Changes to a minibinder against a GIY-YIG domain-containing protein

The target was a GIY-YIG domain-containing protein from Spirochaeta thermophila.

Target sequence: MLAWYTWRPVDGIPSHRLPDTPSVYRLRLVDGTGRPVPIPRFLGIDEEGILHVGRARSIRRRLLRFHEALRRRRARHAEGKLAFFLLKNVEAFARRIEEGEWAIQYTYVCLTSPSEAKRQEEWLLKCYFKRYGELPPLNRELPHGMVRWQDLSCEGEERAQ

Starting binder sequence: MTLEEAFEKLKNAENSRELREAFYELTRLGFKLFFKANGFPIDDKVEEFLKADEEEIRRRFRR

The predicted pose of the binder on its target:
């Protein structure tokens, strides 16, 4: 079972003093009251508003880089690229963020090694994919080693969700 | 291609290549669903971005 930290706004990442540890992390979309924005997916509605699941060798460096990509409107990796595209080219999305109607939040779990972070990320993505038929909107690539959709299983870790 | 057709392709995939092909189709269609659900316009910039993003992923893989 993963022990997620309290969700925090991505706007504050530079001041949050994040640890330099391997981690698995999630991004979510919330409204002005802090409640998750439901995201329609093919097989159902993601009521938790999950935008992205990722892993890092250093959660501090990864989230600082993400914040910097959003602020500078430049992206170095897939989820940042799409978020940057939305902010730069989709006025309605940018306005909702800028005016506080929507916000992006993050959470994470510190893990003992990059290998463990990779395993947890892959499991979370496989479970999301099995449940919804899609990955979170900002995840652009399937985990390596996946061969057939019907072979996916989330047994034994549903509570960690 | 429709979302249902892309999902059937996903379910019928027998190897990693077929799985990824179906996944990319679903991802493109699902992204458009996300735009429509939130009232975001799907214009030529969005279409071009999605196409370029998919082509980049398909061609240059280290993963």
């Amino acid at each position: 079972m993963l022990a997620w930290y309290t969700w925090r706004p991505v706007d504050g990442i530079p001041s949050h003093r994040l640890p330099d540890t391997p981690s698995v992390y999630r991004l979510r979309l919330v409204d002005g009251t802090g409640r998750p924005v439901p995201i329609p997916r093919f097989l159902g509605i993601d009521e938790e508003g999950i935008l992205h699941v990722g892993r890092a060798r250093s959660i501090r460096r990864r989230l600082l880089r993400f914040h910097e990509a959003l602020r500078r409107r430049r992206a170095r990796h897939a989820e940042g690229k799409l978020a940057f595209f939305l902010l730069k080219n989709v006025e309605a999305f940018a306005r909702r963020i800028e005016e506080g109607e929507w916000a992006i939040q993050y959470t994470y779990v510190c893990l003992t090694s990059p290998s463990e972070a990779k395993r947890q990320e892959e499991w979370l993505l496989k479970c999301y994919f099995k449940r919804y038929g899609e990955l979170p909107p900002l995840n652009r690539e399937l985990p390596h080693g996946m061969v057939r959709w019907q072979d996916l299983s989330c047994e034994g870790e549903e509570r960690a969700q | 291609m429709t979302l249902e057709e892309a999902f059937e392709k996903l379910k019928n995939a027998e190897n990693s290549r077929e799985l990824r092909e179906a996944f990319y189709e679903l991802t493109r269609l699902g992204f458009k669903l996300f735009f429509k659900a939130n009232g975001f316009p799907i214009d030529d910039k969005v279409e071009e971005f999605l196409k370029a993003d998919e082509e980049e992923i398909r061609r240059r893989f280290r993963r």

All structures and binding outcomes here were computed, and none was measured in an experiment.

The first mutant of the binder carried p.Glu4Pro, p.Phe23Leu, p.Phe31Leu and p.Phe61Ala, and computed binding was essentially unchanged. In the second helix, Leu23 kept target Phe129 and Leu142 but let go of Leu135, Arg140 and Glu141, while Leu31 still met target Leu82. Binder positions 4 and 61 had no steady contacts to lose. The starting design stayed.

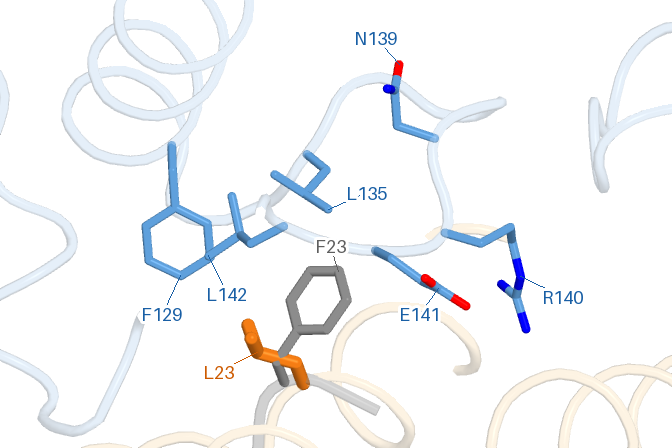
p.Phe23Leu near target Phe129, Leu135 and Leu142, with the old side chain gray, the new one orange and target residues blue. Each close-up shows one of several predicted models, with close polar atoms joined by dashes; a bond that most other predictions lack is treated as absent in the text.

Combining p.Phe23Leu, p.Phe31Ile, p.Val46Ala and p.Phe61Leu was predicted to destabilize the complex severely, and no reliable binding mode emerged. Leu23 had just been tolerated, so suspicion fell more on Ile31, whose β-branching suits a helix less well, or on Ala46, perhaps too short to reach target Phe85 as valine had.

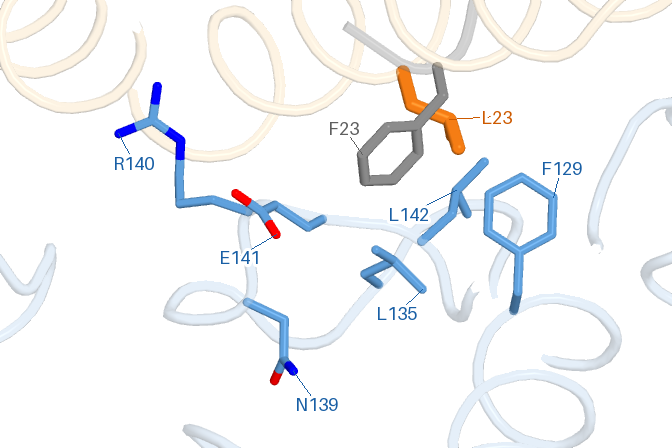
p.Phe23Leu beside target Phe129, Leu135 and Leu142.

With p.Phe49Val and p.Arg63His, the modelled interface neither improved nor deteriorated appreciably. Phe49, in the third helix, had rested on target Leu82 and Phe85, whereas valine only grazed Leu82, suggesting that the ring was dispensable here. The binder's last residue made no lasting contact either way. Neither change was kept.

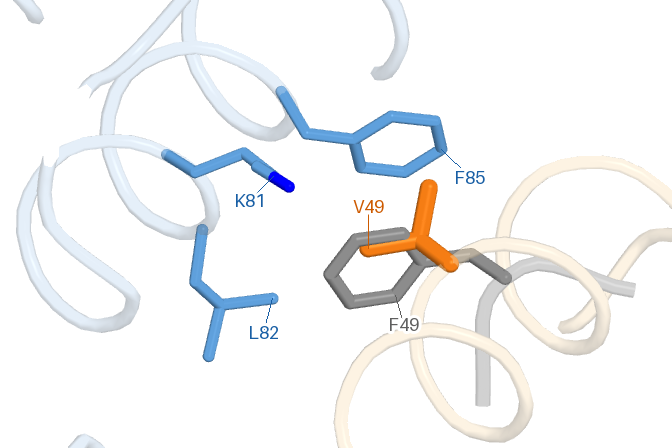
p.Phe49Val with target Lys81, Leu82 and Phe85.

Computed binding went down with p.Glu14Thr and p.Lys45Leu, and the binder could not be placed with confidence. Glu14 had only brushed target Val147 and Arg148, and Lys45 target Phe85 and Asn89. Such marginal contacts did not explain the loss.

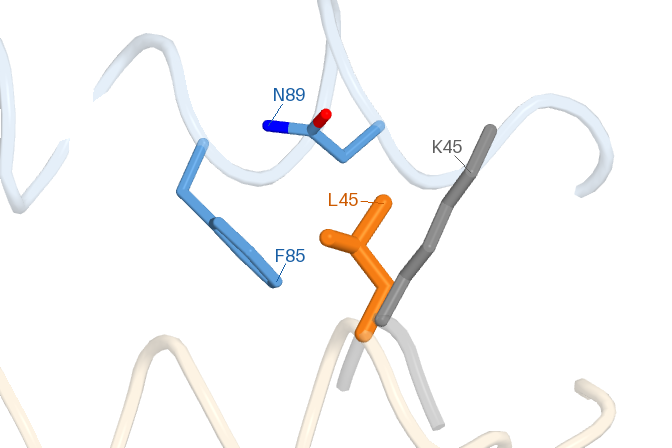
p.Lys45Leu near target Phe85 and Asn89.

The pair p.Phe31Leu and p.Phe34Trp gave a predicted gain. Phe34 had lain against target Ile39, and the larger indole also reached Leu51, Leu86 and Pro137. Leu31 kept its contact with target Leu82. Better filling of a hydrophobic pocket by Trp34 was the likely reason, although that change was never tested alone. This became the best design so far.

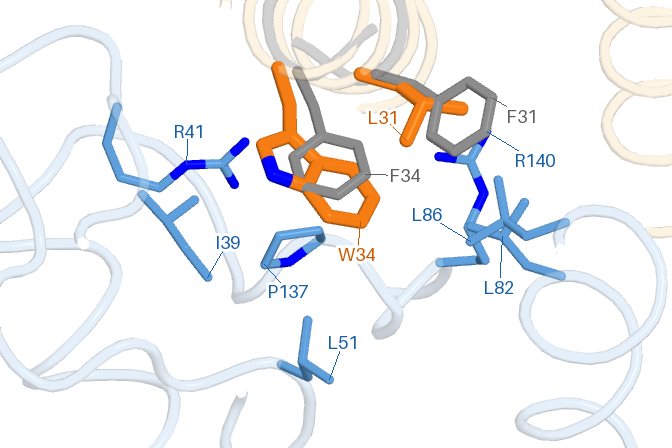
p.Phe34Trp and p.Phe31Leu among target Ile39, Leu51, Leu82, Leu86 and Pro137.

On that background, p.Phe7Tyr, p.Trp34Leu, p.Phe40Lys and p.Phe49Thr made the modelled interface deteriorate sharply, leaving no trustworthy arrangement of the chains. Four contacting aromatics had changed at once. Leucine probably underfilled the Trp34 pocket, and lysine brought charge to where Phe40, in a binder loop, had nestled among target Val90, Ala92, Phe93 and Trp102.

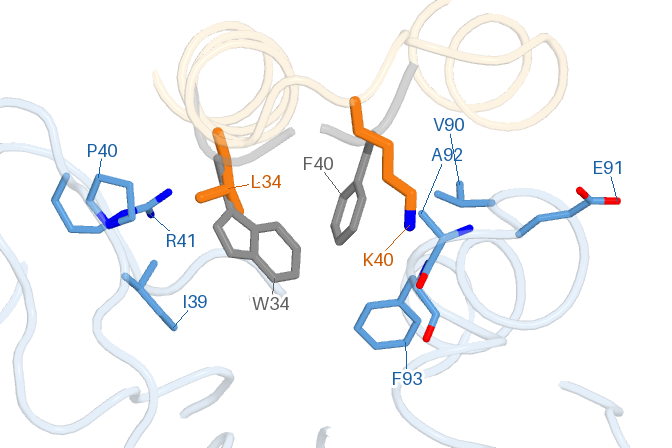
p.Trp34Leu and p.Phe40Lys near target Ile39, Val90 and Phe93, with the mutant laid onto the earlier design's pose.

A large predicted loss followed p.Phe7Asp, p.Lys11Asp, p.Leu19Tyr and p.Phe40Met. Asp11 and Tyr19 both formed hydrogen bonds to target Gln150, but binder positions 10 and 11 stopped packing against target Trp149. Met40 lost target Val90, and Asp7 set a carboxylate against target Phe42. The new polar bonds apparently could not pay for the disturbed hydrophobic packing.

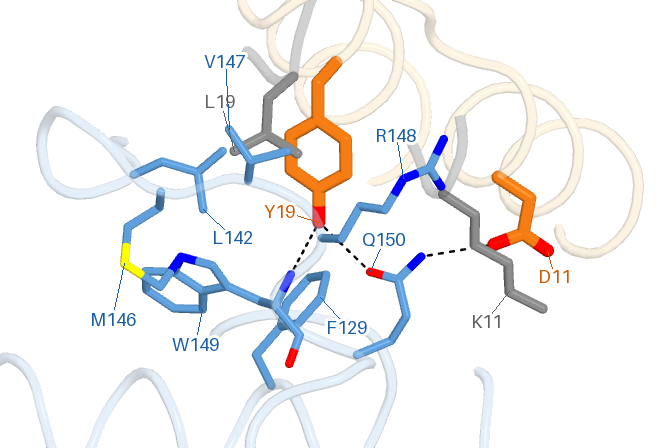
p.Leu19Tyr and p.Lys11Asp near target Val147, Arg148, Trp149 and Gln150.

Together, p.Leu3Val, p.Lys11Phe, p.Arg20Tyr and p.Phe23Asn were predicted to stabilize the complex. In the first helix, Val3 stayed on target Phe42, and Phe11 offered target Trp149 a ring in place of a lysine chain. Arg20 had hydrogen-bonded to the backbone of the target loop around Pro143 to Met146; Tyr20 did so too, while also packing against Leu142 and Met146. Asn23 gave up target Leu135 and Glu141, so the new aromatics seemed the likelier source of the gain. All four changes were carried forward.

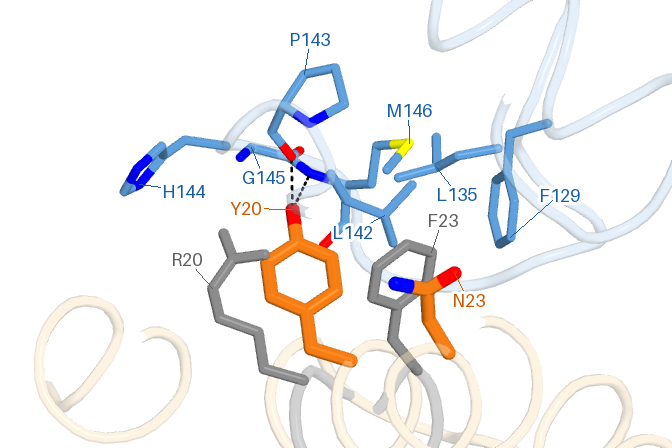
p.Arg20Tyr and p.Phe23Asn with target Phe129 and the stretch from Leu142 to Met146.

Computed binding fell steeply with p.Glu14Gln, p.Leu26Met, p.Phe35Tyr and p.Phe61Tyr, and the model found no convincing complex. Phe35 had sat against target Leu86 and Val90, nonpolar neighbours that may leave a hydroxyl unsatisfied. Leu26 had touched target Phe42, and Phe61 target His144, so the blame could not be assigned.

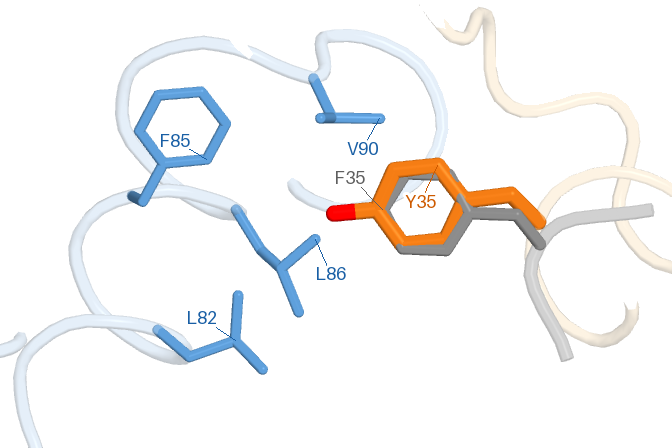
p.Phe35Tyr beside target Leu82, Phe85, Leu86 and Val90.

The mutant with p.Phe11Lys and p.Asn23Arg was predicted to diminish binding greatly, and its position on the target was uncertain. Lys11 gave up the ring against target Trp149, but earlier designs had docked with that lysine. Arg23 was therefore more suspect, as it would put a long, charged side chain by target Phe129 and Leu142, close to the positive Arg140.

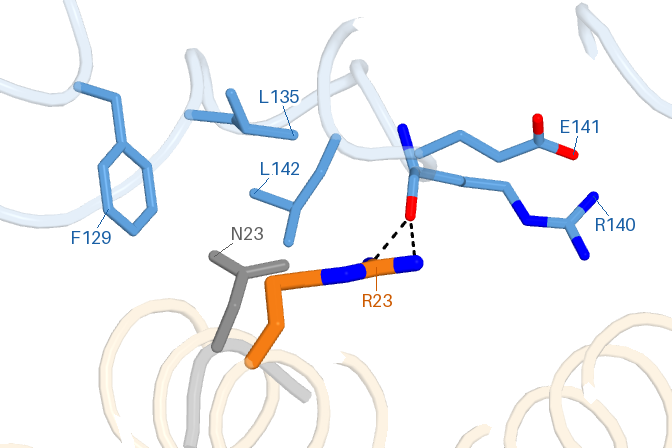
p.Asn23Arg near target Phe129, Arg140 and Leu142.

Next came p.Phe7Met, p.Leu26Asp and p.Leu31Val, a heavy predicted loss with no dependable docking. Phe7 and Leu26 had both covered target Phe42, which would now face a flexible methionine and a charged aspartate. Val31 also shortened the side chain that had met target Leu82. Any of these could have contributed.

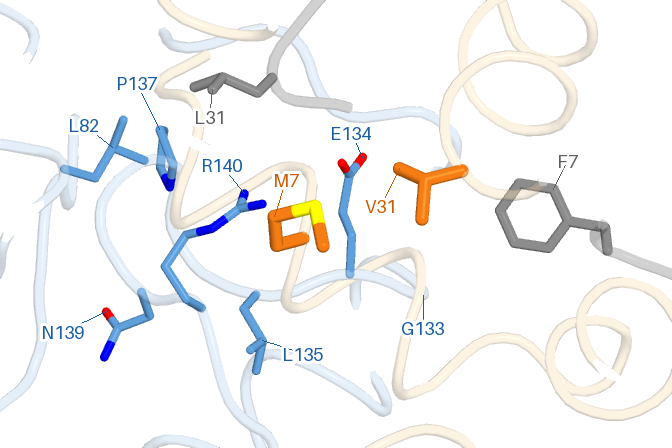
p.Phe7Met and p.Leu31Val near target Leu82, Gly133 and Pro137, with the mutant laid onto the earlier design's pose.

The modelled interface improved with p.Glu4Arg, p.Leu19Phe and p.Asn23His. Phe19 added target Leu142 and Arg148 to the leucine's partners, Met146, Val147 and Trp149. His23 recovered target Leu135 and Glu141 and hydrogen-bonded to the Leu142 backbone, so imidazole seemed well suited to this partly polar site. Nearby, binder Tyr24 gained a hydrogen bond to target Glu141, while Arg4 had no steady partner. This mutant became the best design so far.

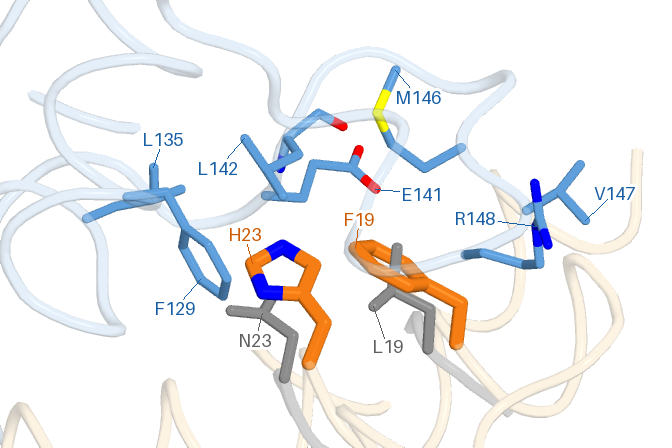
p.Leu19Phe and p.Asn23His with target Phe129, Leu135, Leu142 and Met146.

Introducing p.Glu14Lys, p.Gly39Pro and p.Arg60Glu sent computed binding far down. Lys14 stayed peripheral, but Glu60 brought a like charge near target Glu141, and binder Ile57 came away from target Arg140 and Glu141. Proline may also have strained the loop at Gly39, since the adjacent binder Asn38 lost its backbone hydrogen bond to target Arg96.

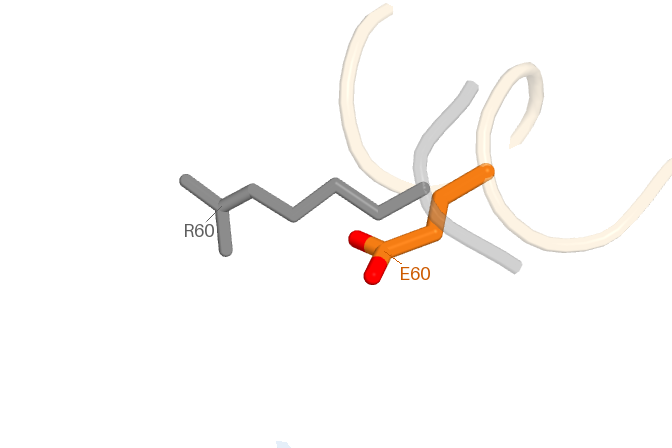
p.Arg60Glu, with the old binder laid onto the new pose and no target residue close enough to be drawn.

The set p.Phe7Tyr, p.Tyr24Asn, p.Ala37Val and p.Asp53Gln was predicted to destabilize the complex markedly. Tyr7 gained a hydrogen bond to the backbone of target Gly133 but left Leu43. Asn24 no longer reached target Glu141, Val37 lost target Pro40, and neutral Gln53 could not keep the salt bridge to target Arg140. The damage may well have been cumulative.

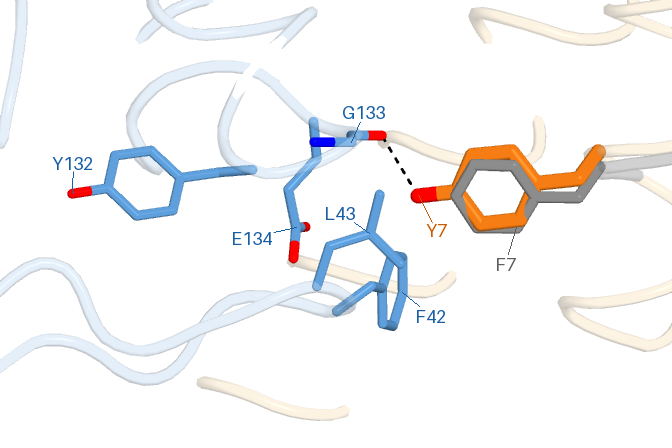
p.Phe7Tyr near target Phe42, Leu43 and Gly133.

With p.Phe40Met, p.Phe49Ile and p.Glu56Arg, the modelled interface deteriorated badly, even though Arg56 formed a salt bridge with target Glu141. Ile49 traded target Lys81 and Phe85 for Leu86, and Met40 again failed to touch target Val90. Since valine had been tolerated at binder position 49, losing the Phe40 ring was the more plausible cause.

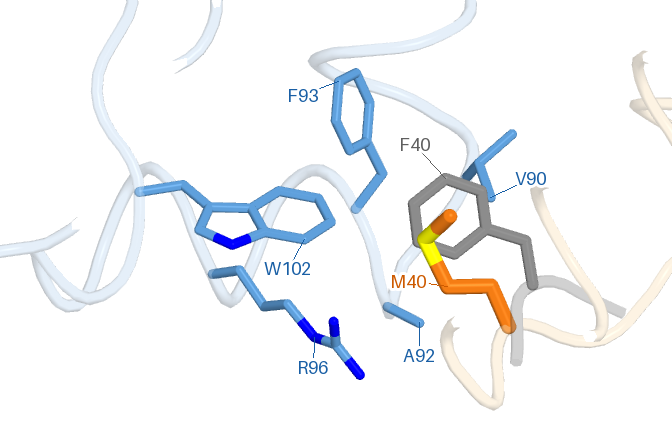
p.Phe40Met among target Val90, Ala92, Phe93 and Trp102.

The changes p.Leu26Ala, p.Leu33Ile and p.Phe35Tyr produced a large predicted loss. Ala26 and Tyr35 kept their partners, but Ile33 withdrew from target Arg41 and Phe42 and barely reached Pro40. Farther off, binder Ser16 and Tyr20 lost hydrogen bonds to the backbone of target Met146 and Pro143, respectively, suggesting that the second helix had shifted.

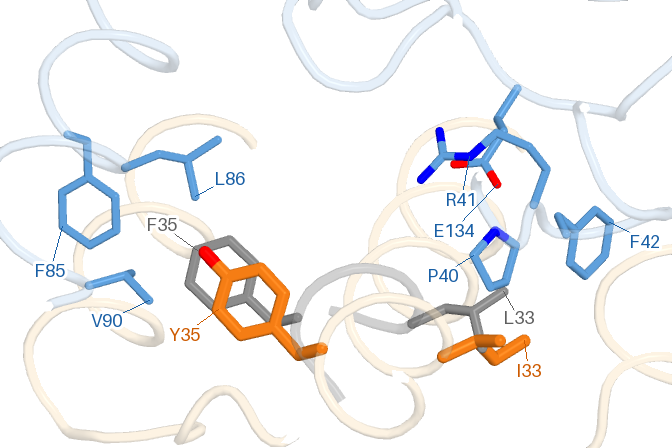
p.Phe35Tyr and p.Leu33Ile with target Arg41, Phe42, Leu86 and Val90.

The best design overall was the one completed by p.Glu4Arg, p.Leu19Phe and p.Asn23His, which also retained Val3, Phe11, Tyr20, Leu31 and Trp34 from earlier mutants. Its computed binding was far above that of the start, and its interface was modelled with confidence.

Final binder sequence: MTVREAFEKLFNAENSREFYEAHYELTRLGLKLWFKANGFPIDDKVEEFLKADEEEIRRRFRR

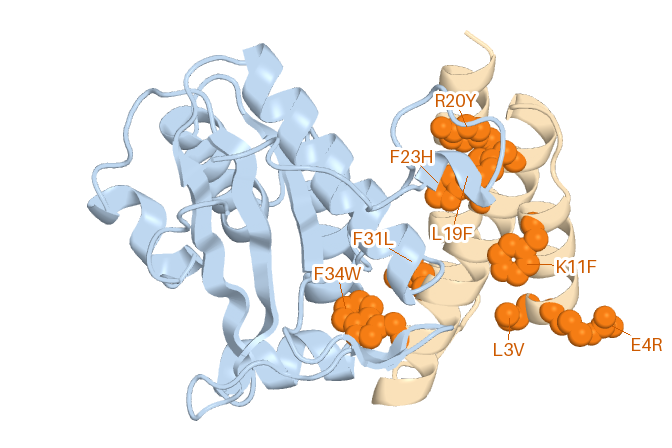
The whole final complex, with the target pale blue, the binder pale orange and side chains that differ from the start as orange spheres.

The predictions favored broad hydrophobic packing along the binder's second helix and its flanks, although changes came in groups and individual preferences remain inferences. They favored tryptophan at binder position 34 for the pocket of target Ile39, Leu51, Leu86 and Pro137, with leucine at 31 and phenylalanine at 35 and 40 covering the surface from target Leu82 to Trp102. Binder Phe7, Leu26 and Leu33 suited target Phe42, and binder Phe11 and Phe19 suited target Trp149. Along the target loop from Arg140 to Met146, the models preferred rings that could also hydrogen-bond, namely binder Tyr20, His23 and Tyr24, with binder Asp53 balancing target Arg140.

The predictions argued against charge on the hydrophobic patches, arginine at binder position 23, an acid at 60 and proline at 39. Every mutant that replaced binder Phe7, Leu26, Phe35 or Phe40, or put a β-branched residue at 31 or 33, showed a large predicted loss. A new hydrogen bond or salt bridge did not rescue computed binding in the mutants that gave up the Phe7 or Phe40 side chain.